Side-chain replacements in an antibody Fv directed at a carrier domain

A protein surface that mixes carboxylates with exposed nonpolar side chains poses two chemical problems at once. A binder has to cover the nonpolar patches, yet every charge it takes out of water along the way needs a partner. The largely helical site considered here, on a carrier domain-containing protein from Amycolatopsis pithecellobii, is such a surface.

Target sequence: MVNQTKQISEADAIRSWLRQQISQHTDRSLDLLENDVPLSSYGMDSISAISLAVEIEERYGLELDTDTLWEYRTIDRLVQLLTTLTPA

Starting Fv: VH: EVQLVQSGAEVKKPGSSVKVSCKASGYNITHNAIHWVRQAPGQSLEWIGYIHPLLGKTDYNQKFKNRATLTVDNPTNTAYMELSSLRSEDTAFYYCVNKRYSNYYWGQGTLVTVSS VL: DIQLTQSPSTLSASVGDRVTITCRASESPSDYGFPLDTWFQQKPGKAPKLLMYATSILASGVPSRFSGSGSGTEFTLTISSLQPDDFATYYCQQSYGFRRSFGQGTKVEVK

This is the structural model for those sequences.
Amino acid sequence: MVNQTKQISEADAIRSWLRQQISQHTDRSLDLLENDVPLSSYGMDSISAISLAVEIEERYGLELDTDTLWEYRTIDRLVQLLTTLTPA
Amino acid sequence: EVQLVQSGAEVKKPGSSVKVSCKASGYNITHNAIHWVRQAPGQSLEWIGYIHPLLGKTDYNQKFKNRATLTVDNPTNTAYMELSSLRSEDTAFYYCVNKRYSNYYWGQGTLVTVSS
Amino acid sequence: DIQLTQSPSTLSASVGDRVTITCRASESPSDYGFPLDTWFQQKPGKAPKLLMYATSILASGVPSRFSGSGSGTEFTLTISSLQPDDFATYYCQQSYGFRRSFGQGTKVEVK
Repeated sequence: MVNQTKQISEADAIRSWLRQQISQHTDRSLDLLENDVPLSSYGMDSISAISLAVEIEERYGLELDTDTLWEYRTIDRLVQLLTTLTPA
Repeated sequence: EVQLVQSGAEVKKPGSSVKVSCKASGYNITHNAIHWVRQAPGQSLEWIGYIHPLLGKTDYNQKFKNRATLTVDNPTNTAYMELSSLRSEDTAFYYCVNKRYSNYYWGQGTLVTVSS
Repeated sequence: DIQLTQSPSTLSASVGDRVTITCRASESPSDYGFPLDTWFQQKPGKAPKLLMYATSILASGVPSRFSGSGSGTEFTLTISSLQPDDFATYYCQQSYGFRRSFGQGTKVEVK
């Protein structure tokens, strides 16, 4: 119960934060961001991708770069990655 | 002071294998992708493949997929590239390469010479 | 994998010349993610050195006479006024995920 509740809360917090950053970088409202759509489909350019990678590292301590963003590419996959790899 | 130090030059016969080491200092080698790139003398750069231990991902240029093997030994902070069934056209400098943030860190290169 | 073709393969130039090197991809990397064009400079007997990343951002310590641009399948590296230190071979690189492709190189040599 407690561990499952903690994991769901962590994933929701990561998703909410990620969606806010992507909304800013793509100039799209939150309700237009789909969790299973590649970030490149929203017109994210290289500078925005580098900025997002820096923001993720500053917040979660995981050295993540544009290679990882391309490989995982969607909000859902990035949330799964960050939930799995982020220390408590 | 990120540093990648590779093993020394090797002379090999056709049909044998070579294993080049790449020891990292100044960071934990398991936390980033380690790429391997080769360059025959006077020729272009050629990407061999990568290994990312933390993400559990490894992949190869199709040209090398059946002959190259990339591994990492966590306790020694060392990456390895093994190339089997060597031919004379495998004579090249072999580099390990790590990208941290926007910077690229290259090993000093290992000359592998394949001759009879 | 995406094939990169640089042009020209060899370029003879004099100090002060404007030099332009083109890198063309066989397909657009934007269909697969974030297109990242990277340029390396290499001098004989040395490992490549990062010159430029993210298409147009200079690496630390790279002089402002270097610039980059491009989109889709075509990217350029420009040296506005060639200096003696710039005679070298230049490689473009594309990244798509963790995979890499390199151009065949452009040797810039003294005229």

All structures are generated by modelling, and the effects on binding are predicted from them rather than measured. Numbering runs sequentially along each chain. Binder residues carry the prefix VH or VL, and unprefixed residues belong to the target. Each mutant is made from, and compared with, the baseline, meaning the best design up to that point.

The first mutant combines VH L55F in CDR-H2 with VL G97N in CDR-L3, and is predicted to bind far more weakly than the baseline. VH L55 originally rests against target Y72 and L81, while VL G97 grazes D67, W70 and E71. The mutant cannot be placed reliably on the target, so its contacts are unknown. Both replacements add bulk and either could crowd the interface, but their effects cannot be separated. Neither is kept.

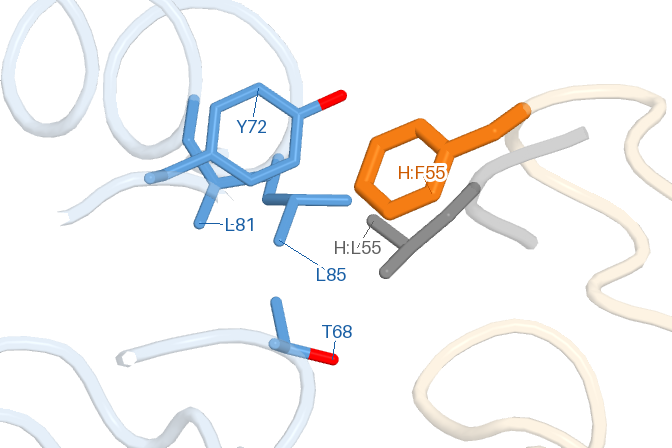
VH L55F with target T68, Y72, L81 and L85, with the old side chain gray, the new one orange and target residues blue. The close-ups each come from a single predicted structure, whose polar contacts are dashed; the description keeps to bonds found in a majority of the models.

After VL Y53L, a framework replacement, the predicted affinity is about the same. The tyrosine lies against target I50, whereas the shorter leucine makes no persistent contact. This suggests that the I50 contact contributes little, and the baseline stays as it is.

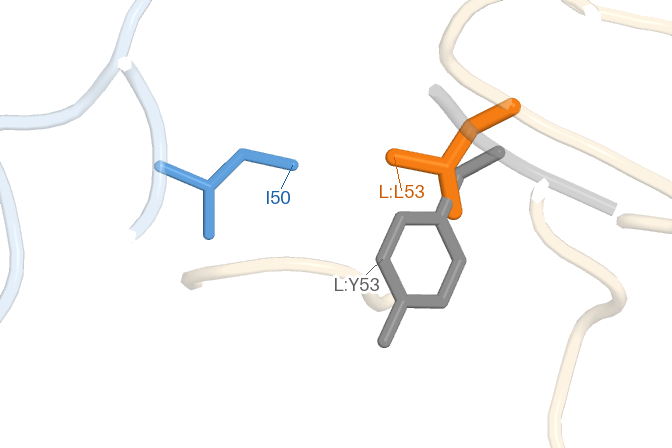
VL Y53L with target I50.

Once VL G97R is made, the binder is expected to grip the target far more loosely. The light contacts of glycine with D67, W70 and E71 give way to a complex with no dependable geometry. Arginine might seem suited to the nearby carboxylates, but the loop probably lacks room for it, or needs a backbone conformation that glycine adopts most easily. Glycine is retained.

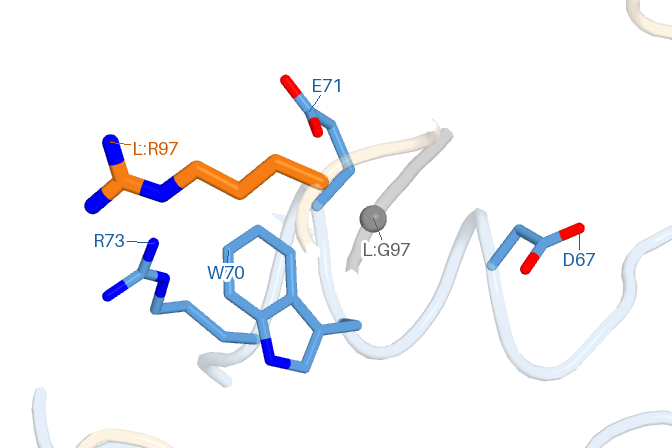
VL G97R, superimposed on the baseline pose, with target D67, W70, E71 and R73.

The paired replacements VH R100T in CDR-H3 and VL F98L in CDR-L3 sharply reduce predicted affinity. In the baseline, the arginine forms a salt bridge with target E63, and the phenylalanine ring covers D67, T68 and E71. The mutant has no well-defined binding mode. Loss of the charge, the ring or both could be responsible, and the pair is dropped.

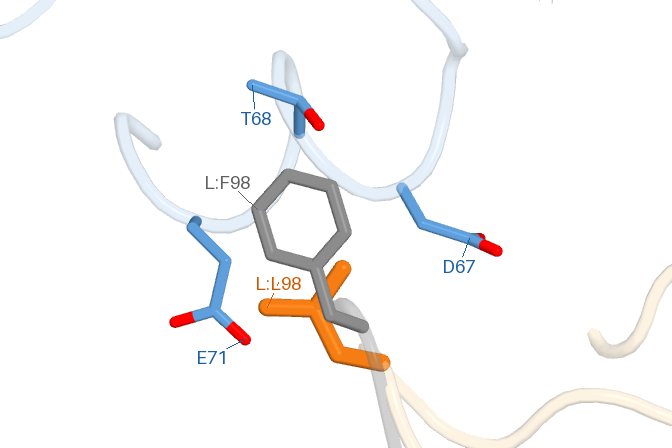
VL F98L with target D67, T68 and E71.

With VH K57V in CDR-H2, the complex is predicted to form about as readily as before. The lysine lies along target E71 and Y72 and pairs with the E71 carboxylate, but it also approaches the like charge of R77. Valine gives up both the attraction and the repulsion, while elsewhere VH K99 gains a salt bridge to D65 and VH Y101 meets V54. These changes may roughly cancel. The baseline keeps lysine.

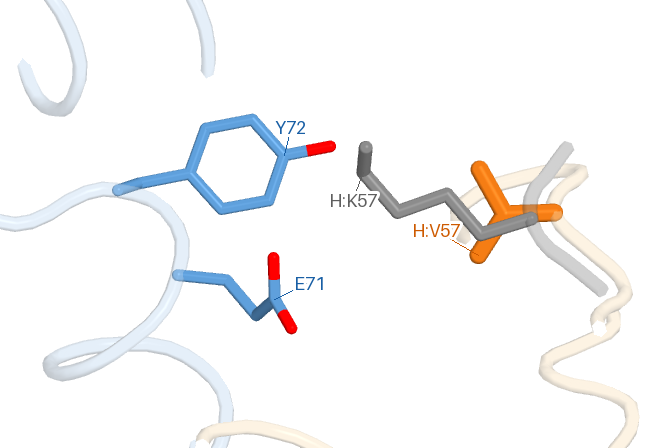
VH K57V with target E71 and Y72.

A mutant carrying VH R100D and the CDR-L1 replacement VL P35H is predicted to bind more weakly than the baseline. The salt bridge to target E63 disappears, and aspartate finds no lasting partner. Histidine brushes S46, where proline had no regular contact, and the binder shifts on the target. Charge reversal near an acidic patch is a plausible cause, although removing proline may also reshape CDR-L1. Neither replacement is carried forward.

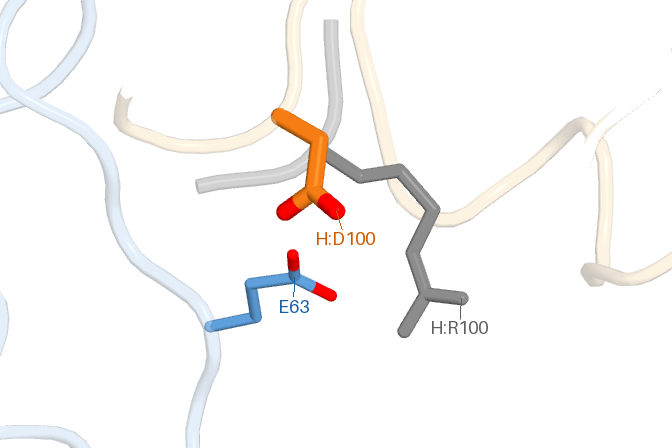
VH R100D with target E63.

After VL L36I in CDR-L1 is combined with VL G97N, the computed affinity is far lower. The original leucine lightly meets target S46 and T66, and the glycine sits beside D67, W70 and E71. No trustworthy arrangement emerges for the mutant. The result fits a need for glycine at VL position 97, but an effect of the isoleucine cannot be excluded. The baseline is unchanged.

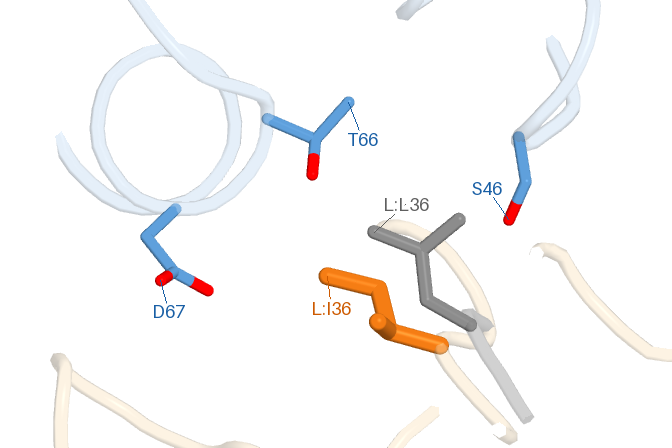
VL L36I with target S46, T66 and D67.

Once VL A54W in CDR-L2 and VL G97Y are made together, the modelled grip on the target is far looser. The alanine only skims target S46, much as the glycine skims its own neighbours. Large aromatic groups at these close approaches may keep the surfaces from meeting, though the mutant's placement is too uncertain to locate a clash. Both small residues stay.

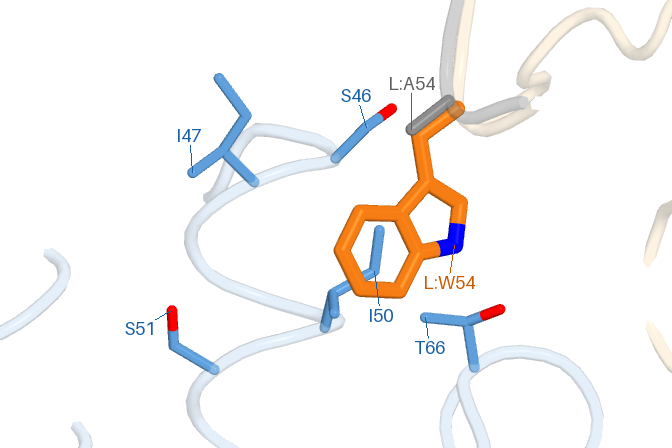
VL A54W, superimposed on the baseline pose, with target S46, I47, I50, S51 and T66.

The VL G33N replacement in CDR-L1 is roughly neutral for predicted affinity. Glycine has marginal contact with target S40 and W70, whereas asparagine settles against S40 and hydrogen bonds to its backbone. The salt bridge from VH K99 to D65 also appears. The new polar interactions may only repay the cost of removing water from these groups, and the replacement is not adopted.

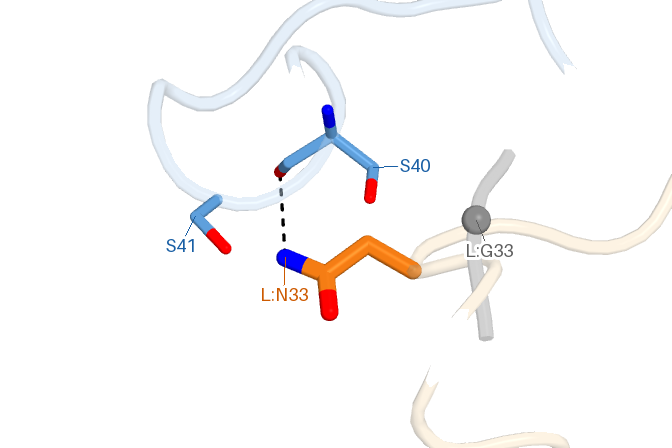
VL G33N with target S40 and S41, with the baseline binder superimposed on the mutant pose.

With VH L55T, the complex is expected to form far less readily. Leucine spans target Y72 and L81, while the threonine mutant has no reliable bound orientation. Threonine is shorter and carries a hydroxyl, so it probably covers this nonpolar patch poorly. Because it is the only change, the result marks this position as sensitive, and the mutant is set aside.

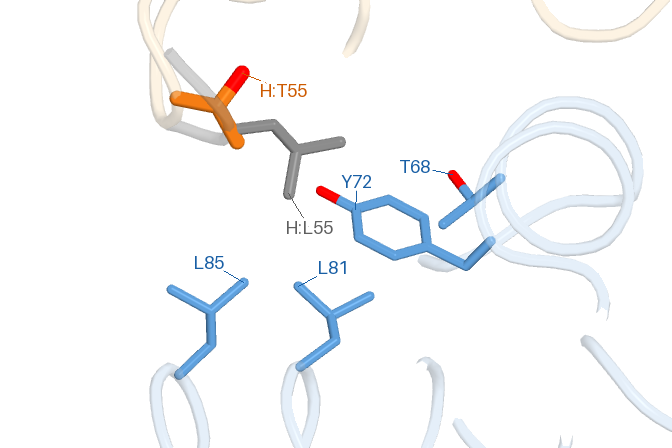
VH L55T, superimposed on the baseline pose, with target T68, Y72, L81 and L85.

The mutant with VH Y101L in CDR-H3 is predicted to bind more strongly than the baseline. Tyrosine leans on target E57 and hydrogen bonds to it, whereas leucine fits against V54 and D65. VH K99 again gains its salt bridge to D65. That bridge also appears in neutral mutants, so it may not explain the gain alone, and a better fit of the aliphatic side chain beside V54 probably contributes. This mutant becomes the baseline.

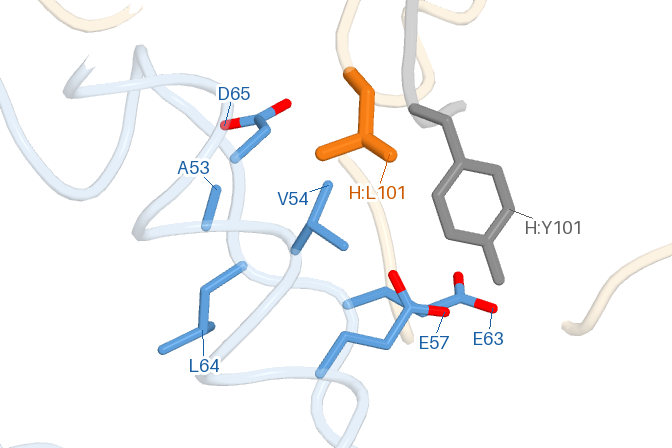
VH Y101L with target A53, V54, E57, E63, L64 and D65.

After the adjacent CDR-H2 replacements VH L54Q and VH L55I, the predicted affinity is higher. VH L54 sits against target L85, while glutamine only grazes L62 and L85. VH L55 reaches just L81 in the current baseline, and isoleucine engages both Y72 and L81. Like threonine, isoleucine is beta-branched, but it keeps the size and nonpolar character of leucine, which may be what this patch requires.

The rest of the interface also adjusts. VH H31 meets target E63 and VL F98 gains a backbone hydrogen bond to E71, while VH K57 comes near R77 again. The contacts of VL F34 with A49 and of VL Y53 with I50 are lost. Neither replacement can be credited alone, and both enter the baseline.

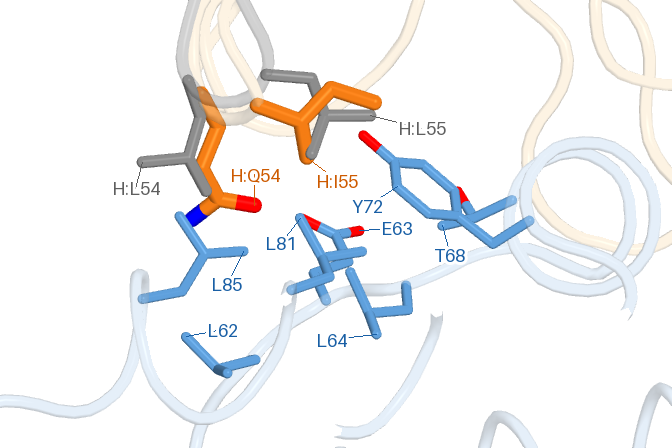
VH L54Q and VH L55I with target L62, E63, L64, T68, Y72, L81 and L85.

Once VL F98L is made on its own, the binder is expected to hold the target far more loosely. Phenylalanine lies across target D67, T68 and E71 and makes the backbone hydrogen bond to E71, but with leucine no credible complex is obtained. Nonpolar character alone appears insufficient, and the broad, flat ring may be needed to seat the loop on this helix. This replacement could also account for the earlier result with VH R100T, leaving the effect of that threonine unresolved. Phenylalanine stays.

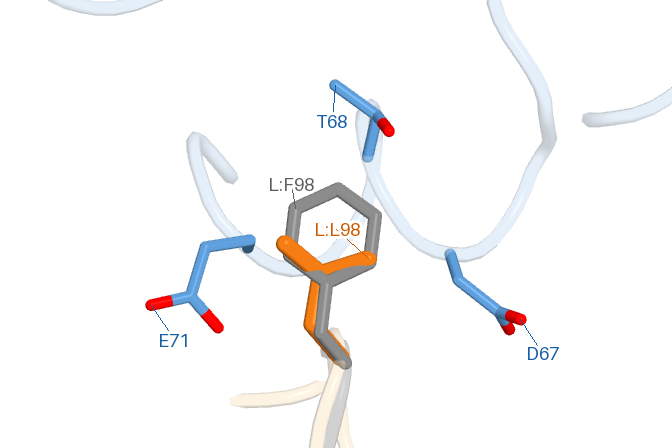
VL F98L with target D67, T68 and E71.

Together, VL L36Y and VL G97Y greatly reduce computed affinity. In this baseline the leucine rests on target S46, and the glycine remains just within reach of D67, W70 and E71. The mutant's contacts cannot be assigned with confidence. Either tyrosine could be too large, although every mutant that replaces VL G97 fares similarly. The pair is discarded.

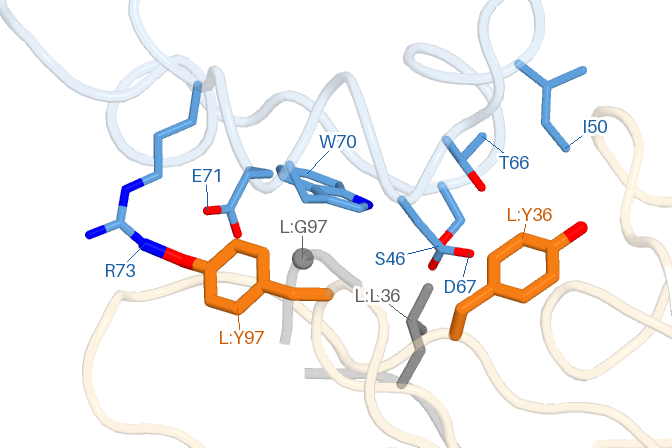
VL L36Y and VL G97Y with target S46, I50, T66, D67, W70, E71 and R73.

With VH N32R in CDR-H1, the complex is predicted to form more readily. Asparagine scarcely reaches target E63 and D65, whereas the longer arginine lies along E63 and forms a salt bridge with it. The contact between VH H31 and E63 is lost. Giving this carboxylate a positively charged partner probably outweighs that loss, and the replacement is kept.

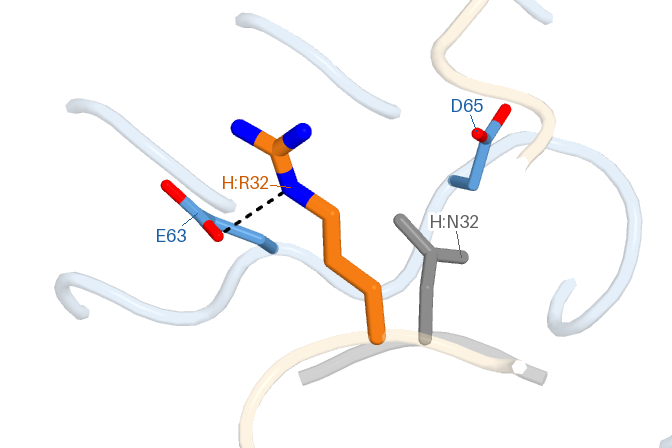
VH N32R with target E63 and D65.

The best design overall carries VH N32R, VH L54Q, VH L55I and VH Y101L, with VL unchanged. Its interface is modelled with confidence, and it is predicted to bind far more strongly than the starting Fv.

Final Fv: VH: EVQLVQSGAEVKKPGSSVKVSCKASGYNITHRAIHWVRQAPGQSLEWIGYIHPQIGKTDYNQKFKNRATLTVDNPTNTAYMELSSLRSEDTAFYYCVNKRLSNYYWGQGTLVTVSS VL: DIQLTQSPSTLSASVGDRVTITCRASESPSDYGFPLDTWFQQKPGKAPKLLMYATSILASGVPSRFSGSGSGTEFTLTISSLQPDDFATYYCQQSYGFRRSFGQGTKVEVK

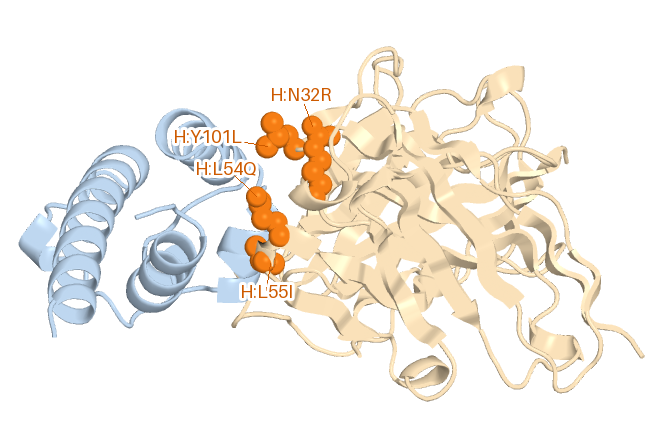
The whole final complex, with the target pale blue, the binder pale orange and the side chains that differ from the start as orange spheres.

For this target, the predictions favor positive side chains that can reach its carboxylates. In the final model, VH R32 pairs with E63, VH K99 with D65 and D67, and VL R100 with D67, while VH R100 now pairs with E57. Of these, only VH R32 is supported by an isolated replacement. Among the charges, the predictions favor an aromatic ring at VL position 98, leucine or isoleucine at VH position 55 against L81, and leucine over tyrosine at VH position 101 beside V54. VL D31, VL Y32 and VL F34 add contacts whose importance is untested.

VL positions 33 and 53 and VH position 57 tolerate the replacements tried, without a predicted gain. The predictions argue against shrinking VL F98, placing a small polar residue at VH position 55 and, less certainly, making VH position 100 acidic. They also favor keeping glycine at VL position 97, where even a positive side chain beside the target's carboxylates is predicted to weaken binding severely.